A nanobody against a Brevundimonas RelE/ParE family toxin

The starting design is a 121-residue nanobody set against a type II toxin-antitoxin system RelE/ParE family toxin from an unclassified Brevundimonas. All structures and binding effects described here are computed, and none is measured.

Target: MPLRLVVAPLAQSQIDVILRTSTVDFGEAAGARYRMLLASAFRLLAEHPTHAVSRSLSLDHETVRLFHLRHARHLMTPRDRVASPRHVIAYRHDDLRIEIAQVLHDRMDIPARLR

Starting design: QVQLQESGGGLVQAGGSLRLSCAASGRTDGINAMGWFRQAPGKEREFVAAIGWIIGRTNYADSVKGRFTISRDNAKNTVYLQMNSLKPEDTAVYYCAAERLTVNFREEYYWGQGTQVTVSS

Backbone model:
């Protein structure tokens, strides 16, 4: 059973900015492909939250998992594939749910953003 | 909209086998799981089996483990339930279910109309 998906309000606002920027800079088709990439990654992580390419990050009081969107490219058809995705999904999960906590550019200080 | 069409139900003697099928049609992009639930008269609907659409991980209720096998054909948007060693306790209406995760990150759930399975002693 895939875990129940929860997208935190902060993560949703970050996604909205990412998609708007992609659309403004590269056109509506690019924005749509990036949205499909995110959805594909969320489906994968909901089915397998401890996927081998994801990494654990220990913070003060909890562990967060990190998944770079580059590892979801293969789930898309070549026509729809995003060439060079630059974002990392920060998430946590239990036996029932997966929560998307943030979606951050891979050049950010990710541990600092997760505090 | 996703439409689910079950088939394969019927009457079978205890110890026998049946194979259920469920085909999804309509907005099938974004299906991320399909599975089966069942409801006996006077009882609540209960989970039977599910299969994920990305990796194909399977889950089974304890009461059917070892006797039932779920499988899929992604190209046909179809899920199958092979039911072996059937018992009178397996008598129920079997419902196909699908979960779709949209590109707006919303979970949608769809149900078939159900197919009767009756296991006689």
């Amino acid at each position: 059973m895939p875990l129940r998906l929860v997208v935190a309000p902060l993560a949703q606002s970050q996604i909205d900015v990412i998609l708007r920027t992609s659309t403004v800079d590269f056109g509506e088709a690019a924005g749509a492909r990036y949205r499909m990439l995110l959805a594909s990654a969320f489906r994968l992580l909901a089915e397998h939250p401890t996927h081998a390419v994801s990494r654990s990050l220990s913070l003060d009081h909890e562990t967060v998992r990190l998944f770079h969107l580059r590892h979801a490219r293969h789930l898309m058809t070549p026509r729809d594939r995003v060439a060079s995705p630059r974002h990392v999904i920060a998430y946590r999960h239990d036996d029932l749910r997966i929560e998307i906590a943030q979606v951050l550019h891979d050049r950010m200080d990710i541990p600092a953003r997760l505090r | 909209q996703v439409q689910l069409q079950e088939s394969g139900g019927g009457l079978v003697q205890a110890g026998g086998s049946l194979r259920l099928s469920c085909a999804a049609s309509g907005r099938t992009d974004g299906i991320n799981a399909m599975g089966w639930f069942r409801q006996a008269p006077g009882k609540e609907r209960e989970f039977v089996a599910a299969i994920g659409w990305i990796i194909g991980r399977t889950n089974y209720a304890d009461s059917v483990k070892g006797r039932f096998t779920i499988s899929r054909d992604n190209a046909k948007n179809t899920v199958y339930l092979q039911m072996n060693s059937l018992k009178p306790e397996d008598t129920a209406v079997y419902y196909c279910a699908a979960e779709r995760l949209t590109v707006n990150f919303r979970e949608e759930y769809y149900w078939g109309q159900g197919t009767q399975v009756t296991v006689s002693s």

Numbering is sequential along each chain. The binder's CDR2 loop directs backbone hydrogen bonds at target Glu47. In CDR3, Leu101 and Phe105 cover a hydrophobic patch around target Phe42. Asn32 of CDR1 rests against target Arg43, while framework residues meet target Met1. Each variant is built on and compared with the template, the best design so far. All replacements are in the binder.

1. Changing arginine 57 to leucine gives a far poorer predicted binder. Arg57 hydrogen-bonds to target Glu47 through both backbone and side chain. Leucine cannot supply the side-chain bond, a possible cause, though the variant cannot be placed reliably.

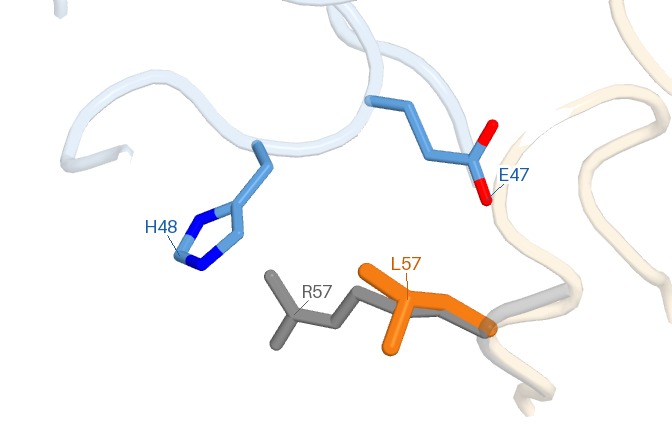
Arginine 57 (gray) to leucine (orange), overlaid on the template's pose, with target Glu47 and His48 (blue). Here and below, any dashes link polar atoms that lie close in one sampled model; a bond that most other predictions lack is treated as absent in the text.

2. With asparagine 32 to glycine and glycine 52 to isoleucine, the modelled interaction gets much weaker. In the template, Asn32 lies against target Arg43 and Gly52 grazes target Glu47. No dependable pose emerges, and the two effects cannot be separated.

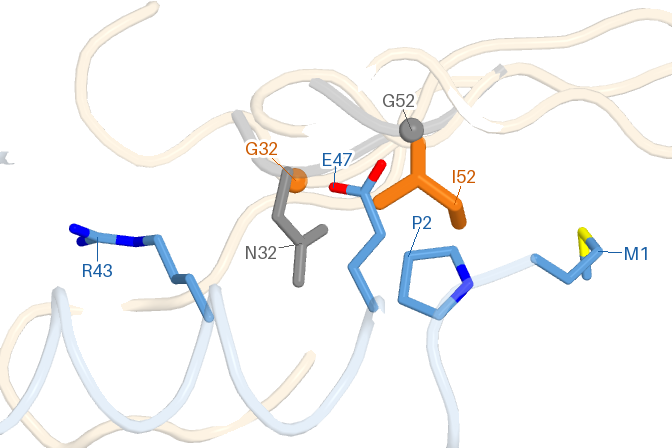
Asparagine 32 to glycine and glycine 52 to isoleucine, overlaid on the template's pose, with target Arg43 and Glu47.

3. Glycine 52 to glutamate is predicted to be very harmful. The variant's placement is uncertain, but a side chain here plausibly crowds the loop around target Glu47, and like charges may add repulsion.

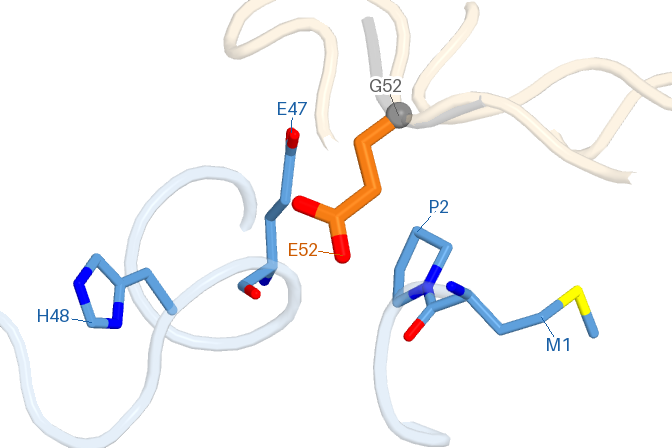
Glycine 52 to glutamate, overlaid on the template's pose, with target Glu47 and His48.

4. Changing isoleucine 55 to lysine greatly weakens the modelled interaction. Ile55 nestles against target Leu44, Glu47 and His48. A flexible, charged chain may replace that packing badly, although there is no trustworthy pose to confirm it.

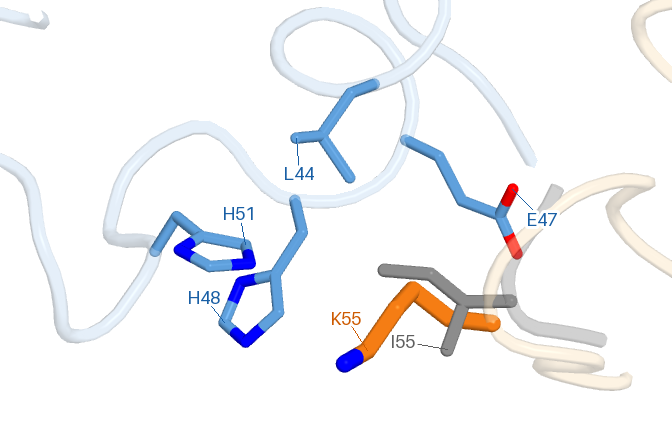
Isoleucine 55 to lysine, with target Leu44, Glu47 and His48.

5. Asparagine 59 to glutamate is predicted to be harmless but brings no gain, so the template stands. Either residue hydrogen-bonds to the backbone of target Met1. Binder Phe47 loses its packing there, and Leu101 its bond to target Arg43, without evident net cost.

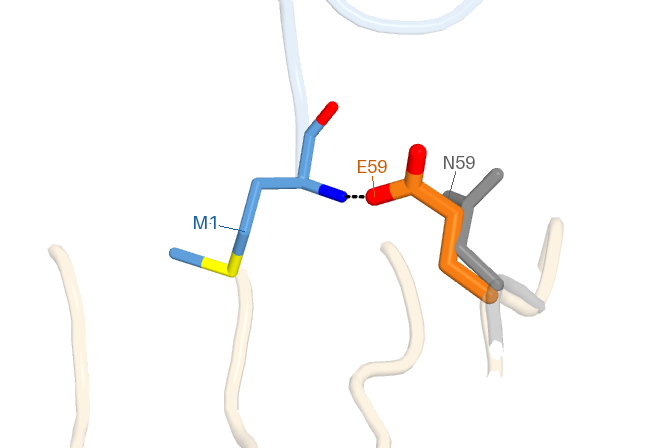
Asparagine 59 to glutamate, with target Met1.

6. Leucine 101 to phenylalanine makes a much poorer predicted binder. The ring still touches target Leu5, Phe42 and Arg43 and adds Ala39, while the backbone bond to Arg43 passes to binder Ile31. These contacts do not explain so large a loss.

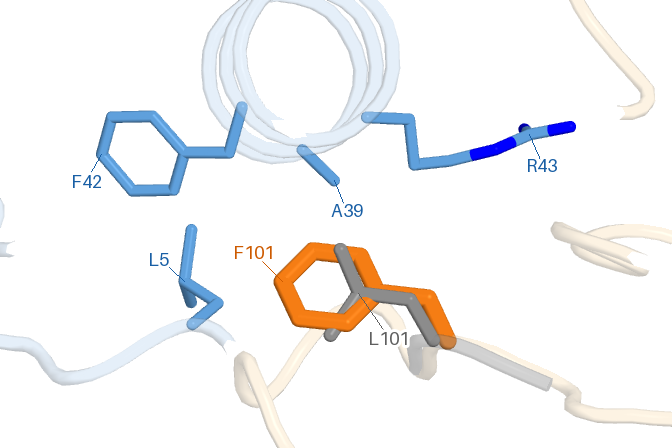
Leucine 101 to phenylalanine, with target Leu5, Ala39, Phe42 and Arg43.

7. After isoleucine 54 to tyrosine, the modelled interaction gets far weaker. Ile54 fits against target Arg43 and Leu44 while its backbone bonds to target Glu47. No reliable pose remains, perhaps because the ring is too bulky for that arrangement.

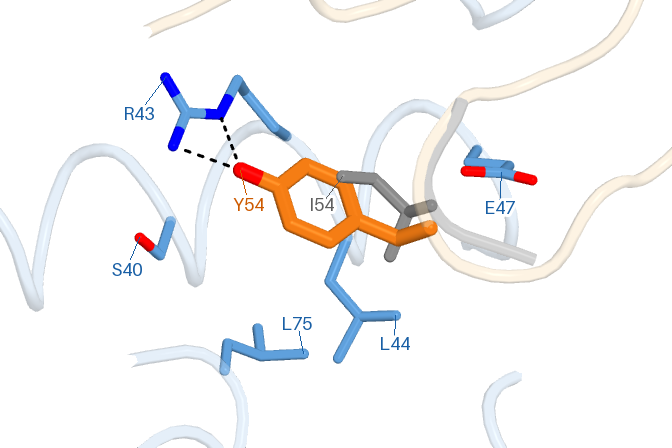
Isoleucine 54 to tyrosine, with target Arg43, Leu44 and Glu47.

8. Asparagine 32 to glutamine yields a better predicted binder, which becomes the template. The longer amide lies against target Pro2 instead of Arg43. Binder Arg57 gains packing with target His48, and Ile31 takes over Leu101's backbone bond to target Arg43. The extra reach may be what helps.

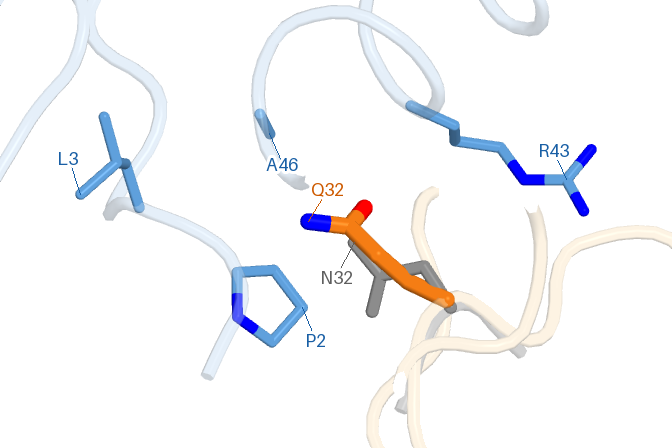
Asparagine 32 to glutamine, with target Pro2 and Arg43.

9. With glycine 30 to glutamate and isoleucine 55 to valine, the modelled interaction gets stronger, and both are kept. Glu30 forms a salt bridge with target Arg43, which glycine scarcely reaches. Val55 gives up target Leu44 but retains Glu47 and His48, and binder Leu101 regains its backbone bond. The charge pair is a plausible cause, but neither replacement is tested alone.

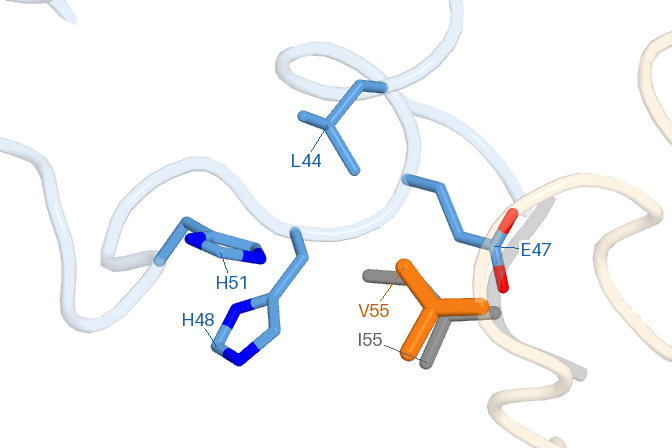
Isoleucine 55 to valine, with target Leu44, Glu47 and His48.

10. Returning glutamine 32 to asparagine is predicted to be harmful. Both amides now touch target Pro2 and Arg43, so the contacts leave the loss unexplained, though it agrees with variant 8.

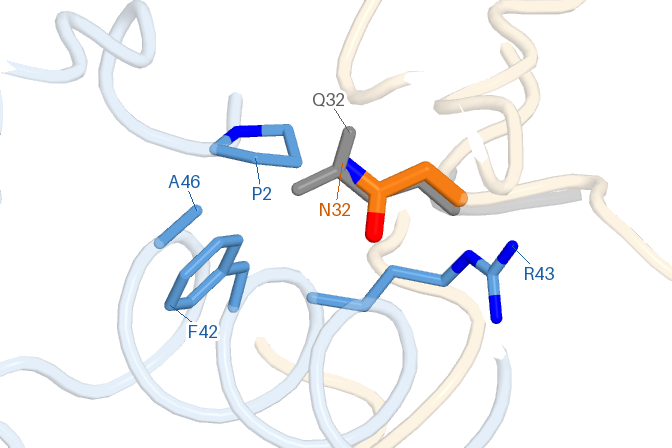
Glutamine 32 to asparagine, with target Pro2 and Arg43.

11. Glycine 52 to arginine with leucine 101 to aspartate gives a far poorer predicted binder, lacking a credible pose. Arginine may crowd target Glu47 despite its complementary charge, and aspartate would put a charge where leucine covers target Leu5 and Phe42. Either could be responsible.

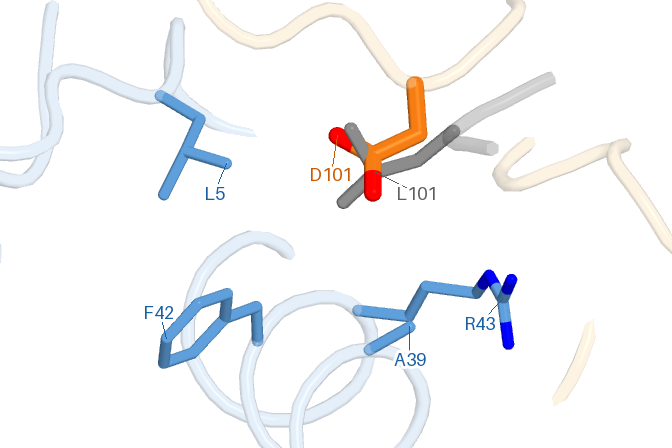
Leucine 101 to aspartate, overlaid on the template's pose, with target Leu5, Phe42 and Arg43.

12. Together, glutamine 32 to phenylalanine and isoleucine 54 to tyrosine are predicted to be very harmful. Both original residues touch target Arg43, and the new contacts are uncertain. Tyrosine alone has a similar effect in variant 7, so little can be inferred about phenylalanine.

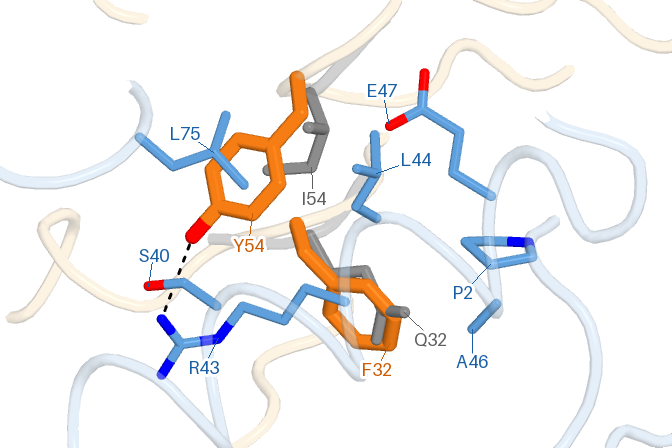
Glutamine 32 to phenylalanine and isoleucine 54 to tyrosine, with target Pro2, Arg43 and Leu44.

13. Asparagine 59 to tryptophan strengthens the modelled interaction and joins the template. A hydrogen bond to the backbone of target Met1 gives way to packing over Met1 and Pro2, whose nonpolar surfaces probably suit the broad ring. Binder Arg57 shifts from target His48 to the backbone of target Glu47.

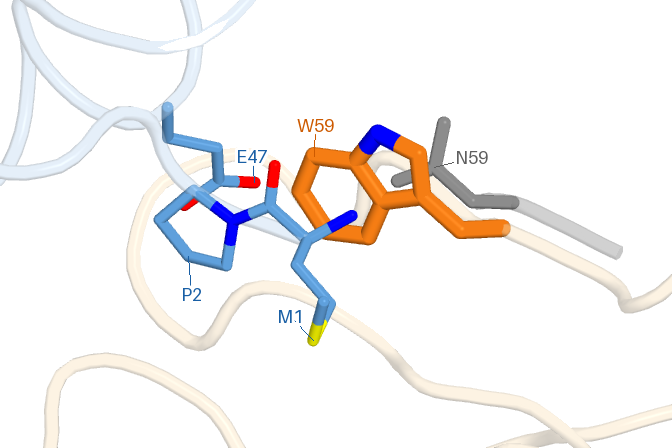
Asparagine 59 to tryptophan, with target Met1 and Pro2.

14. The variant with glutamine 32 to serine and glycine 52 to leucine is a much poorer predicted binder. Its pose is unresolved. Serine may fall short of target Pro2 and Arg43, and leucine may obstruct target Glu47, but their shares are unknown.

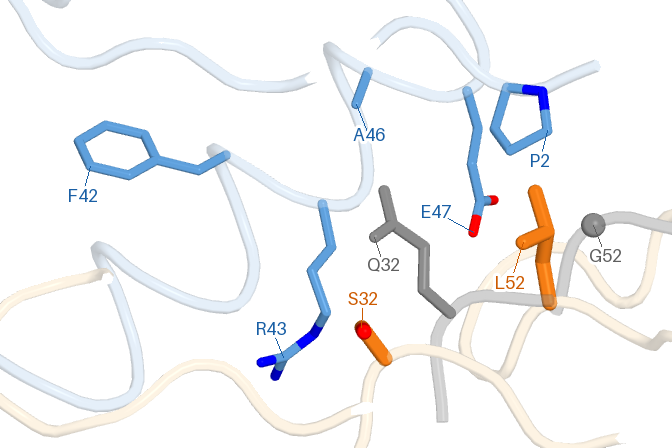
Glutamine 32 to serine and glycine 52 to leucine, with target Pro2, Arg43 and Glu47.

15. Leucine 101 to tyrosine is predicted to be very harmful. Tyrosine keeps leucine's contacts, but binder Glu30 loses its salt bridge to target Arg43, and Asn104 its hydrogen bond to target Arg35. Taken with variant 6, this suggests that a ring here disturbs the surrounding fit.

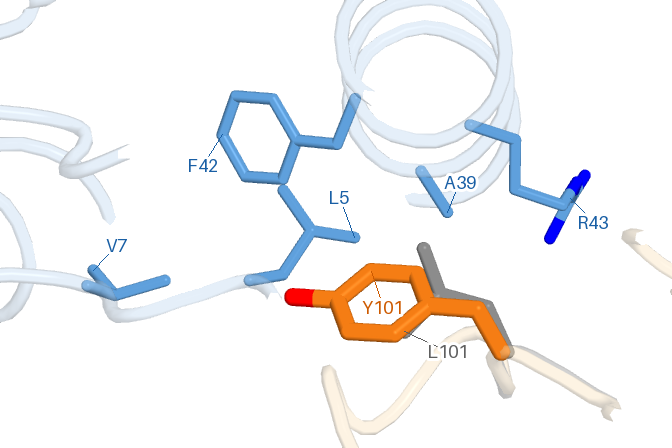
Leucine 101 to tyrosine, with target Leu5, Phe42 and Arg43.

16. With asparagine 104 to serine and glutamate 107 to phenylalanine, the modelled interaction gets weaker. Ser104 hardly reaches target Arg35, forfeiting a hydrogen bond. Phe107 still lies against target Arg4 and Leu5 but cannot bond to the latter's backbone. Either loss may matter.

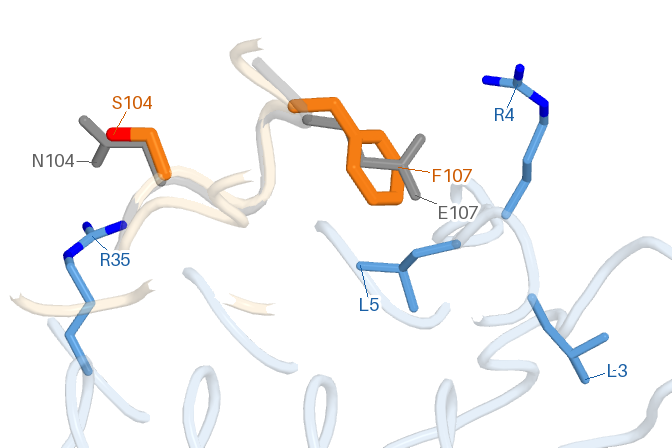
Asparagine 104 to serine and glutamate 107 to phenylalanine, with target Arg4, Leu5 and Arg35.

17. Glycine 52 to phenylalanine with asparagine 104 to valine makes a far poorer predicted binder, with no convincing placement. Valine cannot make asparagine's bond to target Arg35, and a ring may crowd target Glu47, although neither effect is isolated.

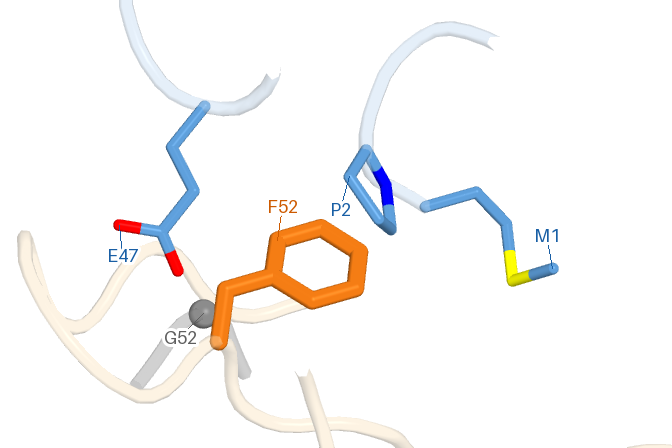
Glycine 52 to phenylalanine, with target Met1, Pro2 and Glu47.

18. Isoleucine 54 to glutamate is predicted to be harmful. Glu54 gains a salt bridge to target Arg43 but loses the contact isoleucine now makes with target Leu75. Nonpolar packing appears to be worth more here than another charge pair.

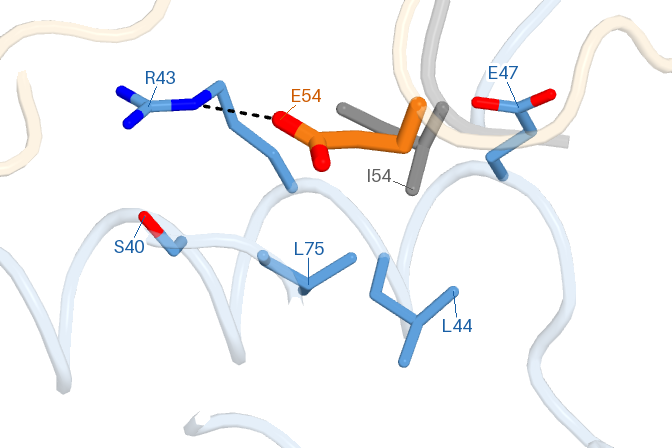
Isoleucine 54 to glutamate, with target Arg43, Leu44 and Leu75.

The best design is variant 13, a far better predicted binder than the start, with a confidently modelled interface. It carries glycine 30 to glutamate, asparagine 32 to glutamine, isoleucine 55 to valine and asparagine 59 to tryptophan.

Final design: QVQLQESGGGLVQAGGSLRLSCAASGRTDEIQAMGWFRQAPGKEREFVAAIGWIVGRTWYADSVKGRFTISRDNAKNTVYLQMNSLKPEDTAVYYCAAERLTVNFREEYYWGQGTQVTVSS

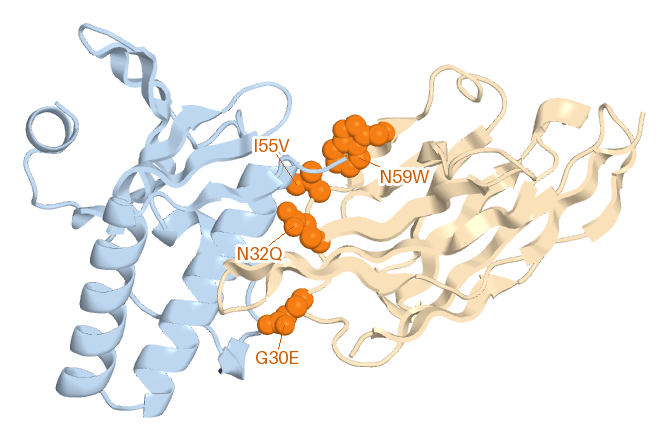
The final complex, with the target pale blue, the binder pale orange and the replaced side chains as orange spheres.

Against this target, the predictions favor a CDR2 whose backbone, from residues 53 to 57, hydrogen-bonds to target Glu47. That loop does best with glycine at 52, branched aliphatic residues at 54 and 55, and arginine at 57. The patch around target Phe42 takes leucine at 101 alongside Phe105, which is never varied. Glutamine at 32 spans target Pro2 and Arg43, and tryptophan at 59 covers target Met1 and Pro2. On the evidence of paired replacements only, the predictions also favor an acid at 30 facing target Arg43 and hydrogen-bonding side chains at 104 and 107.

They disfavor adding a side chain at 52, an aromatic ring at 54 or 101, glutamate at 54, lysine at 55 and leucine at 57.